The binder covers a patch of exposed β-strands, adjoining loops and a neighbouring helix on a DUF5753 domain-containing protein from Actinosynnema. It is a 65-residue minibinder with two helices and a short C-terminal strand. All structures and outcomes here are computed predictions and may not reflect real binding.

Target sequence: MTEREGDWDENVPVYTVEGFRALVRALVVDEMPRLFAVVYERIPRREVEVAAYGMAFPDRAELIAPDGTHRMTSSSADQATALLTAGTGDEQVKARLVWMEDLAGALG

Starting binder: MRRRRGPRSPATRFWSKLARLAASGSISNVDPGATVDDDDDDEDDLRKLLAFLRKNPGVVRVVVQ

The predicted pose of the binder on its target:
């Protein structure tokens, strides 16, 4: 009776080491929020700066200032981006939402 | 260098305005960080941002620090 080996490698009723790690990875992947940044772009010179980094959950987005000094919660990444555009105080600056996954594809 | 862009970048100005609105109770949460009122120009910007927030009630909380 090889309880040790069977329990950890072949018996999965309760979390073998490898089974548990796989479960953790799947859970994180399923629940990971979508990462994004909001960038201010100055028209027409193409000057840019990151205005916020964020995580989009199904029911909200959490944003943090790039220097970490402030955070806000918004109902969505789109709403946050619209707010950032409205809050520029400068008609030549507008906000653009950039999803991390789109950048990962560009990096190739 | 002392260009308006550095310390008064659009991002810095946005977060500062948002923190002032939070401190005034116009949007929820804490804050001592929104200290201050500087100038009348800032007040106008702040009114615009507040007007936007009233039309777009998606922002629910601001936390300083």
């Amino acid at each position: 009776m090889t309880e040790r080996e069977g329990d950890w490698d072949e018996n999965v009723p309760v979390y073998t080491v490898e089974g548990f790690r796989a479960l953790v990875r799947a859970l994180v992947v399923d629940e990971m929020p979508r990462l994004f940044a909001v960038v201010y772009e100055r028209i027409p010179r193409r000057e840019v700066e990151v205005a916020a980094y964020g995580m989009a959950f199904p029911d909200r987005a959490e944003l943090i200032a790039p220097d970490g000094t402030h955070r806000m919660t918004s109902s969505s990444a789109d709403q946050a981006t619209a707010l950032l555009t409205a809050g520029t105080g400068d008609e030549q600056v507008k906000a653009r939402l950039v999803w991390m996954e789109d950048l990962a594809g560009a990096l190739g | 260098m002392r260009r308006r862009r550095g310390p008064r970048s659009p991002a810095t100005r946005f977060w500062s305005k948002l923190a002032r609105l939070a401190a005034s109770g116009s949007i929820s949460n804490v804050d001592p960080g929104a200290t201050v009122d500087d100038d009348d120009d800032d007040e106008d910007d702040l009114r615009k941002l507040l007007a936007f927030l009233r039309k777009n009630p998606g922002v629910v909380r601001v936390v300083v620090q």

The first mutant is R61L/V62M, in the binder's strand, where Arg61 pairs its backbone with target Thr73 and Val62 grazes target Arg71 and Met72. With these substitutions, the binder is predicted to hold the target about as firmly. Met62 rests against Arg71, but backbone bonds to Thr73 and Arg71 disappear, so gains and losses may cancel. The starting design remains the running best.

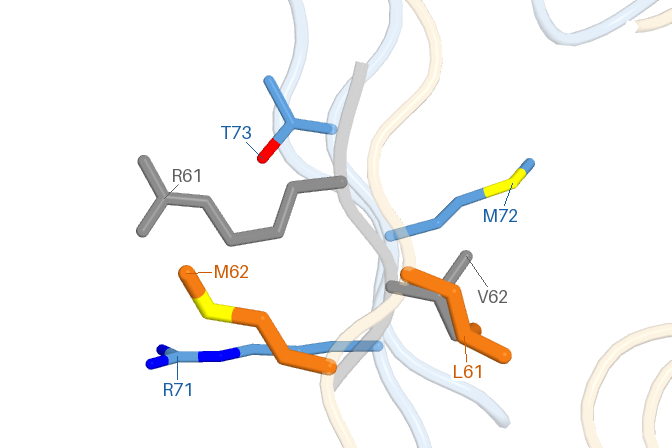
R61L/V62M beside target Arg71, Met72 and Thr73, with old side chains gray, new ones orange and target residues blue. In every panel, a dashed line is a polar contact in that particular model; only those that persist from model to model count as bonds in the text.

G58E replaces a loop glycine that shares a backbone hydrogen bond with target Ser75. The substitution raises predicted affinity and is carried forward. Glu58 itself only brushes the target, but binder Val59 now bonds through its backbone to target Ser74 and Ser75 and meets Gln79. The benefit probably comes from a reseated loop.

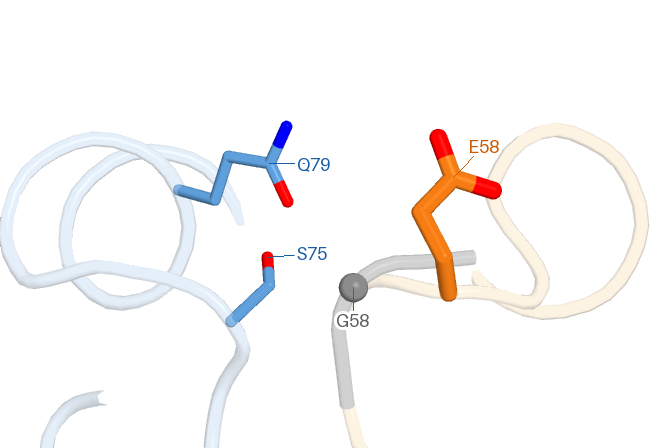
G58E with target Ser75 and Gln79.

R61Y removes an arginine that bonds to the backbones of target Asp59 and Thr73 and lies against Thr73. The computed verdict is an impaired binder. Tyr61 keeps only the backbone pairing with Thr73. Leucine was tolerated here alongside V62M, so the rigid ring may matter more than the lost charge.

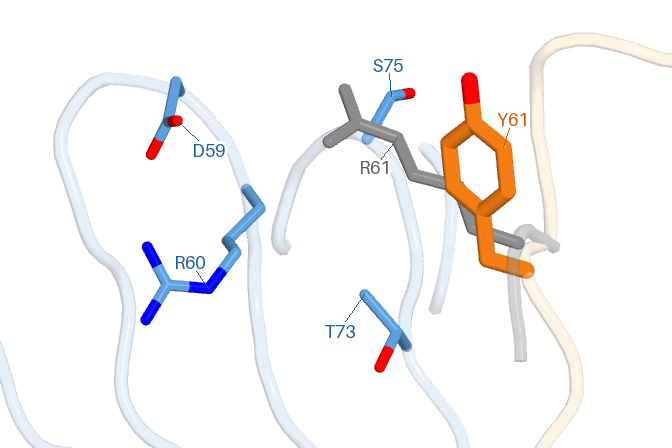
R61Y with target Asp59, Thr73 and Ser75.

A11I/L18I alters the binder's first helix. Ala11 nestles against target Tyr40, Glu49 and Ala51, with a backbone bond to Glu49, while Leu18 touches target Met72. The mutant is predicted to hold the target far less firmly. Ile11 reaches target Pro66 but loses the backbone bond, binder Ser9 also releases Glu49, and Ile18 shifts to target Leu83. A branched side chain may be too large for the space at 11.

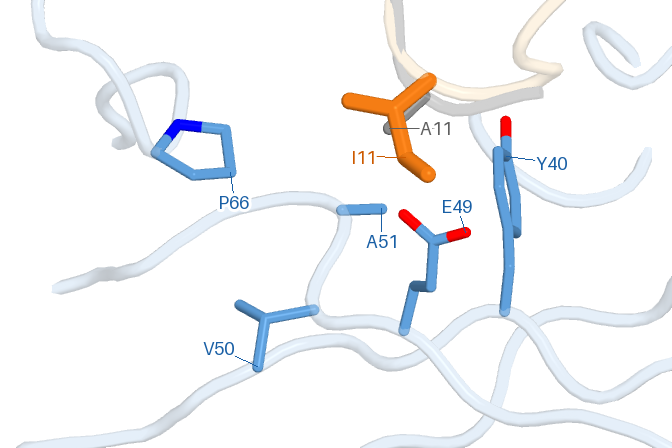
A11I with target Tyr40, Glu49, Ala51 and Pro66.

R61T/V62E changes two strand residues that both pair with the backbone of target Thr73, with Arg61 also reaching target Asp59. Modelled affinity rises, and the mutant becomes the running best. Both pairings survive, the Asp59 bond goes, and binder Val64 settles against target Arg71. Glutamate might suit the positive charge of Arg71, but no salt bridge appears, and neither substitution is tested alone.

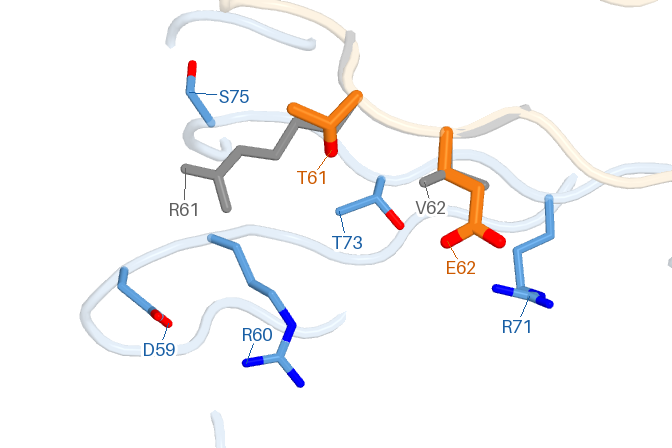
R61T/V62E with target Asp59, Arg71 and Thr73.

In R5S/V59D, the outgoing Arg5 forms a salt bridge with target Glu49 and touches Pro66, while Val59 bonds to target Ser74 and Ser75 and leans on Gln79 and Leu83. The prediction is a severely impaired binder. Ser5 finds no lasting contact, and Asp59 loses Ser75 and Leu83. Removing the salt bridge and placing a charge near a leucine could both be costly.

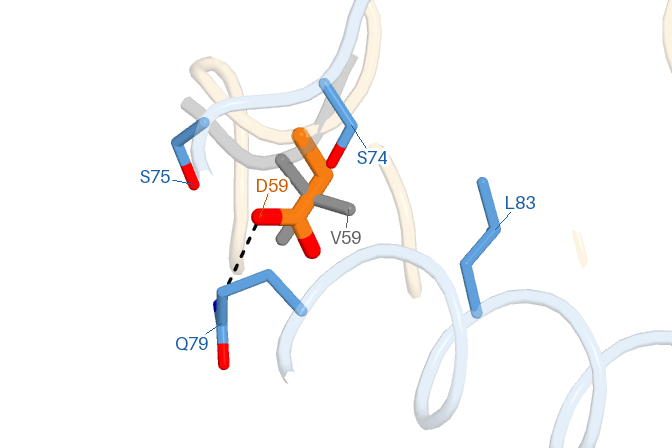
V59D with target Ser74, Ser75, Gln79 and Leu83.

V60Y/Q65N replaces Val60, which skims target Met72, Thr73, Ser74 and Leu83, and Gln65, which rests on target His70. The binder's predicted hold weakens. Asn65 adds a hydrogen bond to His70, but Tyr60 makes only glancing contact, and binder Phe14 loses target Met72. The larger ring may disturb the packing nearby.

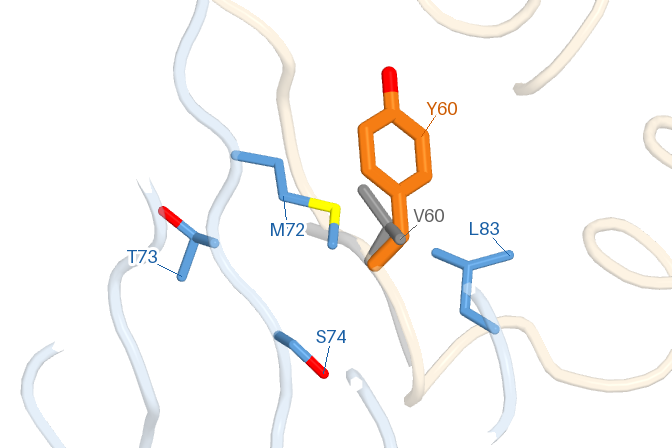
V60Y with target Met72, Thr73, Ser74 and Leu83.

P10A/F52I shrinks a residue in each binder helix. Pro10 sits against target Tyr40 and Val93, and Phe52 covers target Ala82, Leu83 and Ala86. The pair lowers expected affinity. Ala10 gives up Val93 and Ile52 gives up Ala82. New hydrogen bonds to target Glu49, Gln79 and Thr88 apparently cannot make up for the lost nonpolar contact.

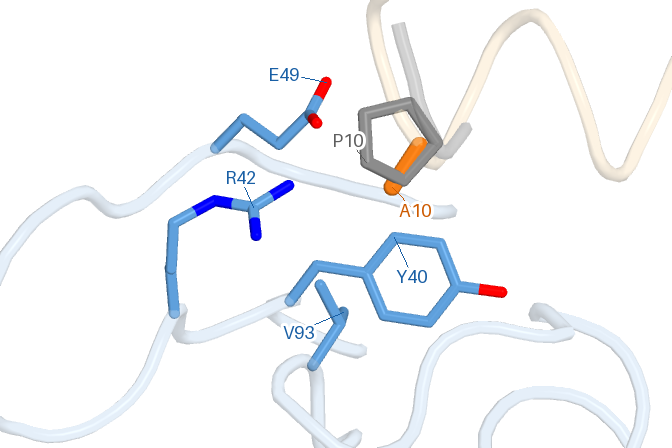
P10A with target Tyr40, Glu49 and Val93.

A11S/F14K changes Ala11, beside target Tyr40, Glu49 and Ala51, and Phe14, which lies among target Met72, Leu83, Leu84 and Gly87. The computed result is a much poorer binder. Both new residues bond to the target backbone, but Ser11 retains packing only with Tyr40 and Lys14 only with Leu84. Burying a charge where an aromatic ring covered greasy side chains is a likely penalty.

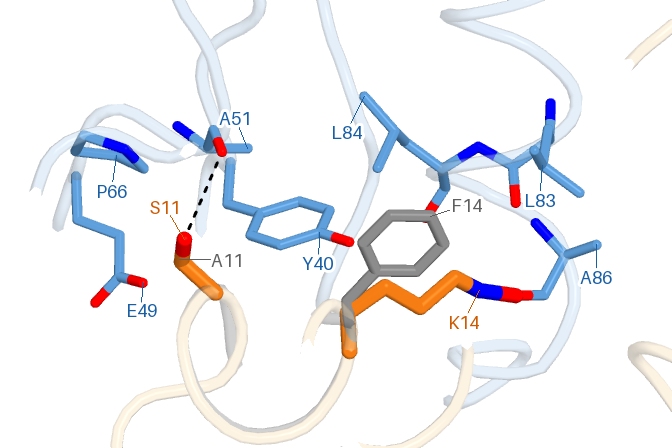
A11S/F14K with target Tyr40, Glu49, Ala51, Leu83, Leu84 and Ala86.

L49F/Q65R replaces Leu49, in light contact with target Leu83 and Gly87, and Gln65, against target His70. With this pair, the modelled hold is far weaker. Phe49 presses closer to Leu83 and Gly87 and Arg65 stays on His70, while binder Phe52 loses target Ala82 and binder Ala11 loses its packing with target Glu49. These modest shifts do not explain so large a drop.

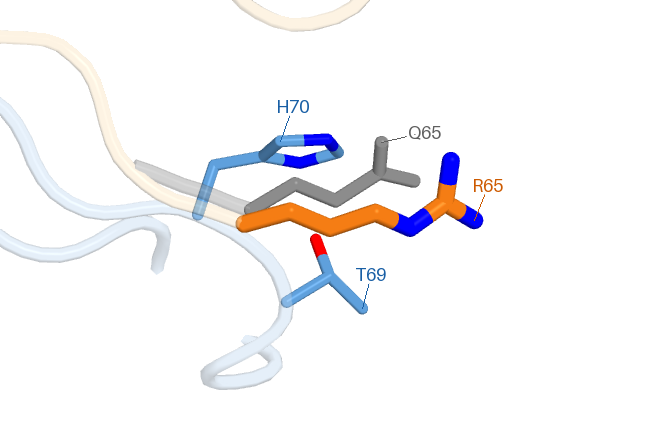
Q65R with target Thr69 and His70.

W15Y/L18I returns to the first helix. Trp15 bonds to the backbone of target Ala51 and touches Leu63, Ile64, Ala65, His70, Arg71 and Met72, while Leu18 also meets Met72. Predicted affinity is essentially unchanged, so the running best stands. Tyr15 keeps the Ala51 bond and contact with Ala65, His70 and Met72, which may be enough. Ile18 is tolerated here, casting suspicion on A11I in the earlier pair.

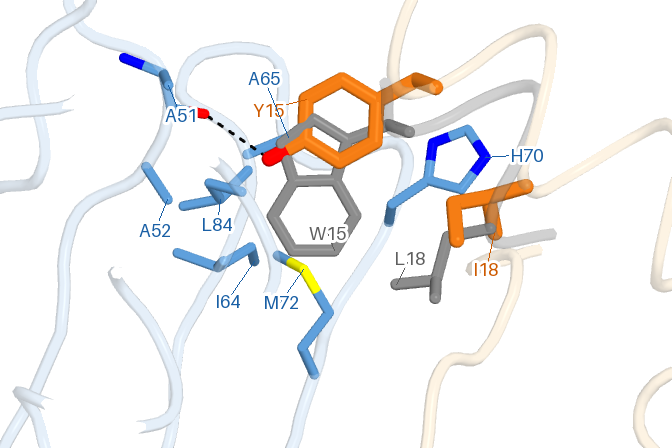
W15Y/L18I with target Ala51, Ala65, His70 and Met72.

R4Y changes a residue in the binder's N-terminal tail that has no persistent target contact. The prediction is an equivalent binder. Tyr4 bonds to target Arg42 and Val48 and lies along Glu47 to Glu49, while binder Arg5 leaves target Pro66. Ordering a flexible tail may cost as much as the new contacts return.

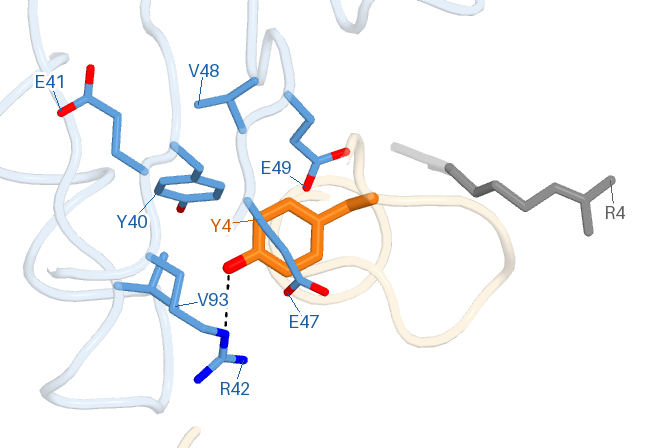
R4Y with target Arg42, Glu47, Val48 and Glu49, the old binder laid onto the new pose.

L53Y replaces a leucine in the binder's second helix that touches target Leu83. The mutant is expected to hold the target much less firmly. Tyr53 still meets Leu83, but binder Phe14 loses target Met72. The bulky ring probably crowds the surrounding hydrophobic cluster.

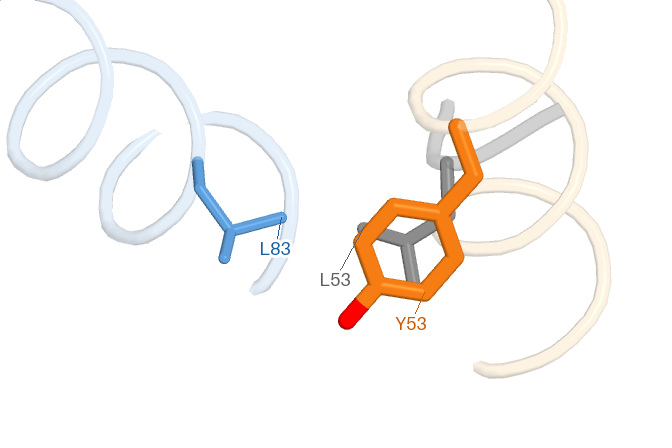
L53Y with target Leu83.

L53W/V64L changes that same leucine along with Val64, which pairs with and rests against target Arg71. Predicted affinity falls sharply. Leu64 preserves the contacts with Arg71, whereas Trp53 has no stable target contact and binder Val59 loses its bond to target Ser75. Together with L53Y, this suggests that large aromatics fit poorly at 53.

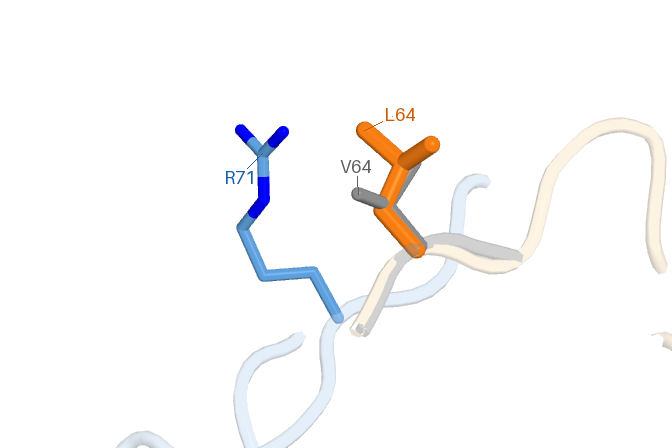
V64L with target Arg71.

F52Y/T61R adds a hydroxyl to the ring over target Ala82, Leu83 and Ala86, and restores arginine where Thr61 offers only backbone pairing with target Thr73. The computed verdict is an improved binder, and it becomes the running best. Tyr52 keeps Leu83 and Ala86. Arg61 lies along target Thr73 and Ser75 and bonds to Asp59 and Ser75, while binder Glu58 also bonds to Ser75. This polar network is a plausible cause, though the tyrosine's share is unknown.

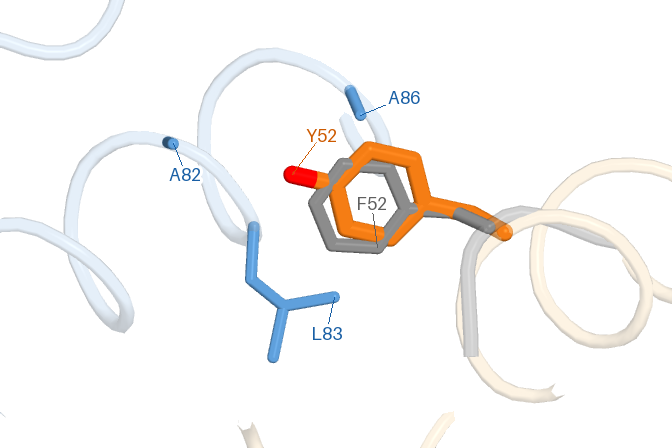
F52Y with target Ala82, Leu83 and Ala86.

A11L/E58D replaces Ala11, which touches target Tyr40 and Ala51 and bonds to Glu49, and Glu58, whose backbone bonds to target Ser75. The binder is predicted to hold less firmly. Asp58 keeps its bond, but Leu11 loses both Ala51 and the Glu49 bond. As with isoleucine, extra bulk at 11 seems to hinder close approach.

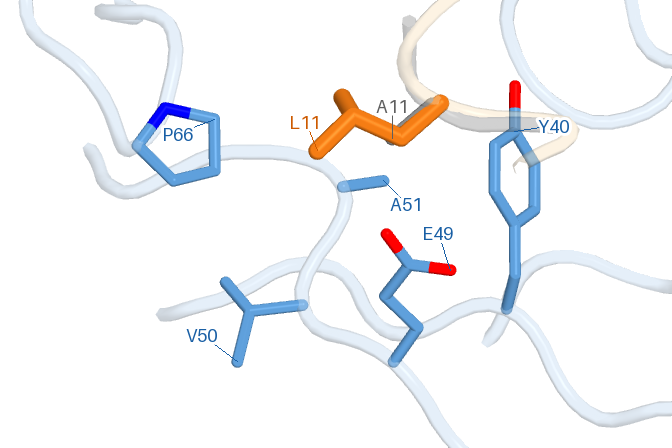
A11L with target Tyr40, Glu49 and Ala51.

V59L/Q65R changes Val59, which bonds to target Ser74 and Ser75 and touches Gln79 and Leu83, and Gln65, now hydrogen-bonded to target His70. Modelled affinity drops steeply. Leu59 keeps the valine's contacts, but Arg65 loses the His70 bond, and binder Glu58 and Arg61 lose their bonds to Ser75. Both mutants carrying Q65R fare badly, so arginine may be unwelcome there, although it is never tested alone.

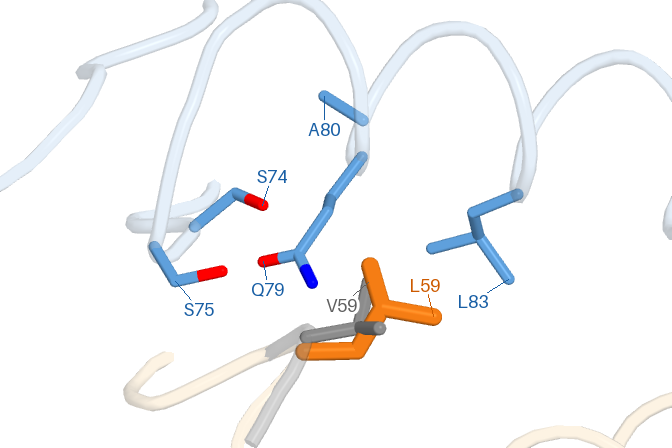
V59L with target Ser74, Ser75, Gln79 and Leu83.

R4H/S9N alters Arg4, which has no lasting target contact, and Ser9, which hydrogen-bonds to target Glu49. The predicted result is a comparable binder, and the running best stays. His4 remains free, and Asn9 keeps the bond while resting against Glu49, so either small polar residue seems to serve at 9.

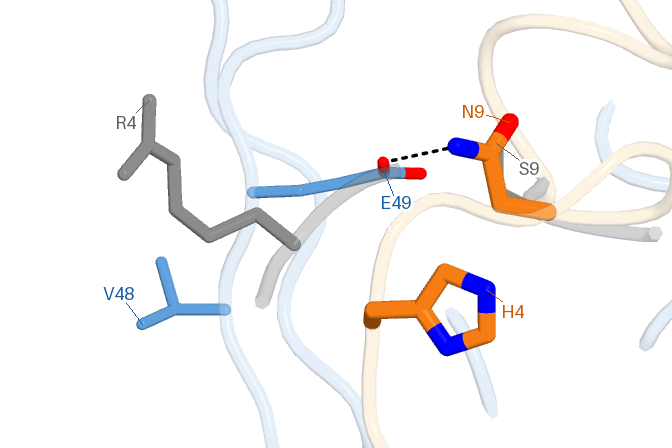
R4H/S9N with target Val48 and Glu49.

The best design overall comes from the F52Y/T61R mutant. It differs from the start by F52Y/G58E/V62E, with position 61 back to arginine. Its predicted binding is far better than that of the starting design, and its interface is modelled with confidence.

Final binder: MRRRRGPRSPATRFWSKLARLAASGSISNVDPGATVDDDDDDEDDLRKLLAYLRKNPEVVREVVQ

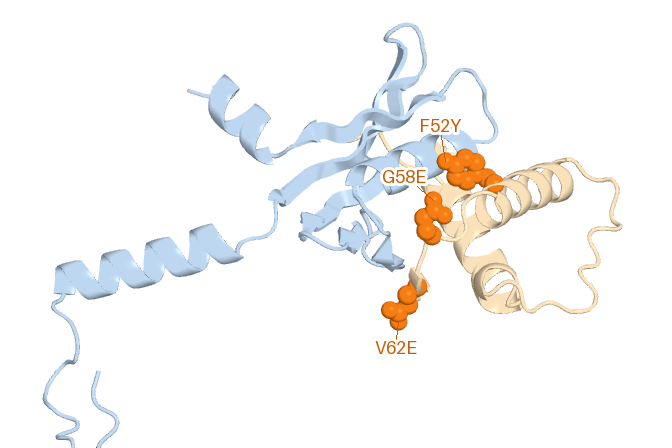
The final complex, with the target pale blue, the binder pale orange and side chains that differ from the start as orange spheres.

The predictions favor a binder that covers the hydrophobic patch around target Met72 and Leu83 with closely fitted side chains: Phe14, an aromatic at 52, Leu53 and Val59. Binder position 15 suits tryptophan or tyrosine, either of which bonds to the backbone of target Ala51. Beside target Tyr40 and Glu49, the favored arrangement is Pro10, a small Ala11 and a hydrogen-bonding residue at 9.

Along target Arg71 to Ser75, the predictions favor continuous backbone pairing, with glutamate preferred to glycine at binder position 58. Arg61 and Glu62 work together in the best design, and Gln65 meets target His70.

Large aromatics at 53 and tyrosine at 61 are disfavored. Bulk at 11, charge at 14 or 59, loss of Arg5 and arginine at 65 also look risky, though that evidence comes only from paired substitutions. Extra contacts from position 4 in the tail bring no predicted gain.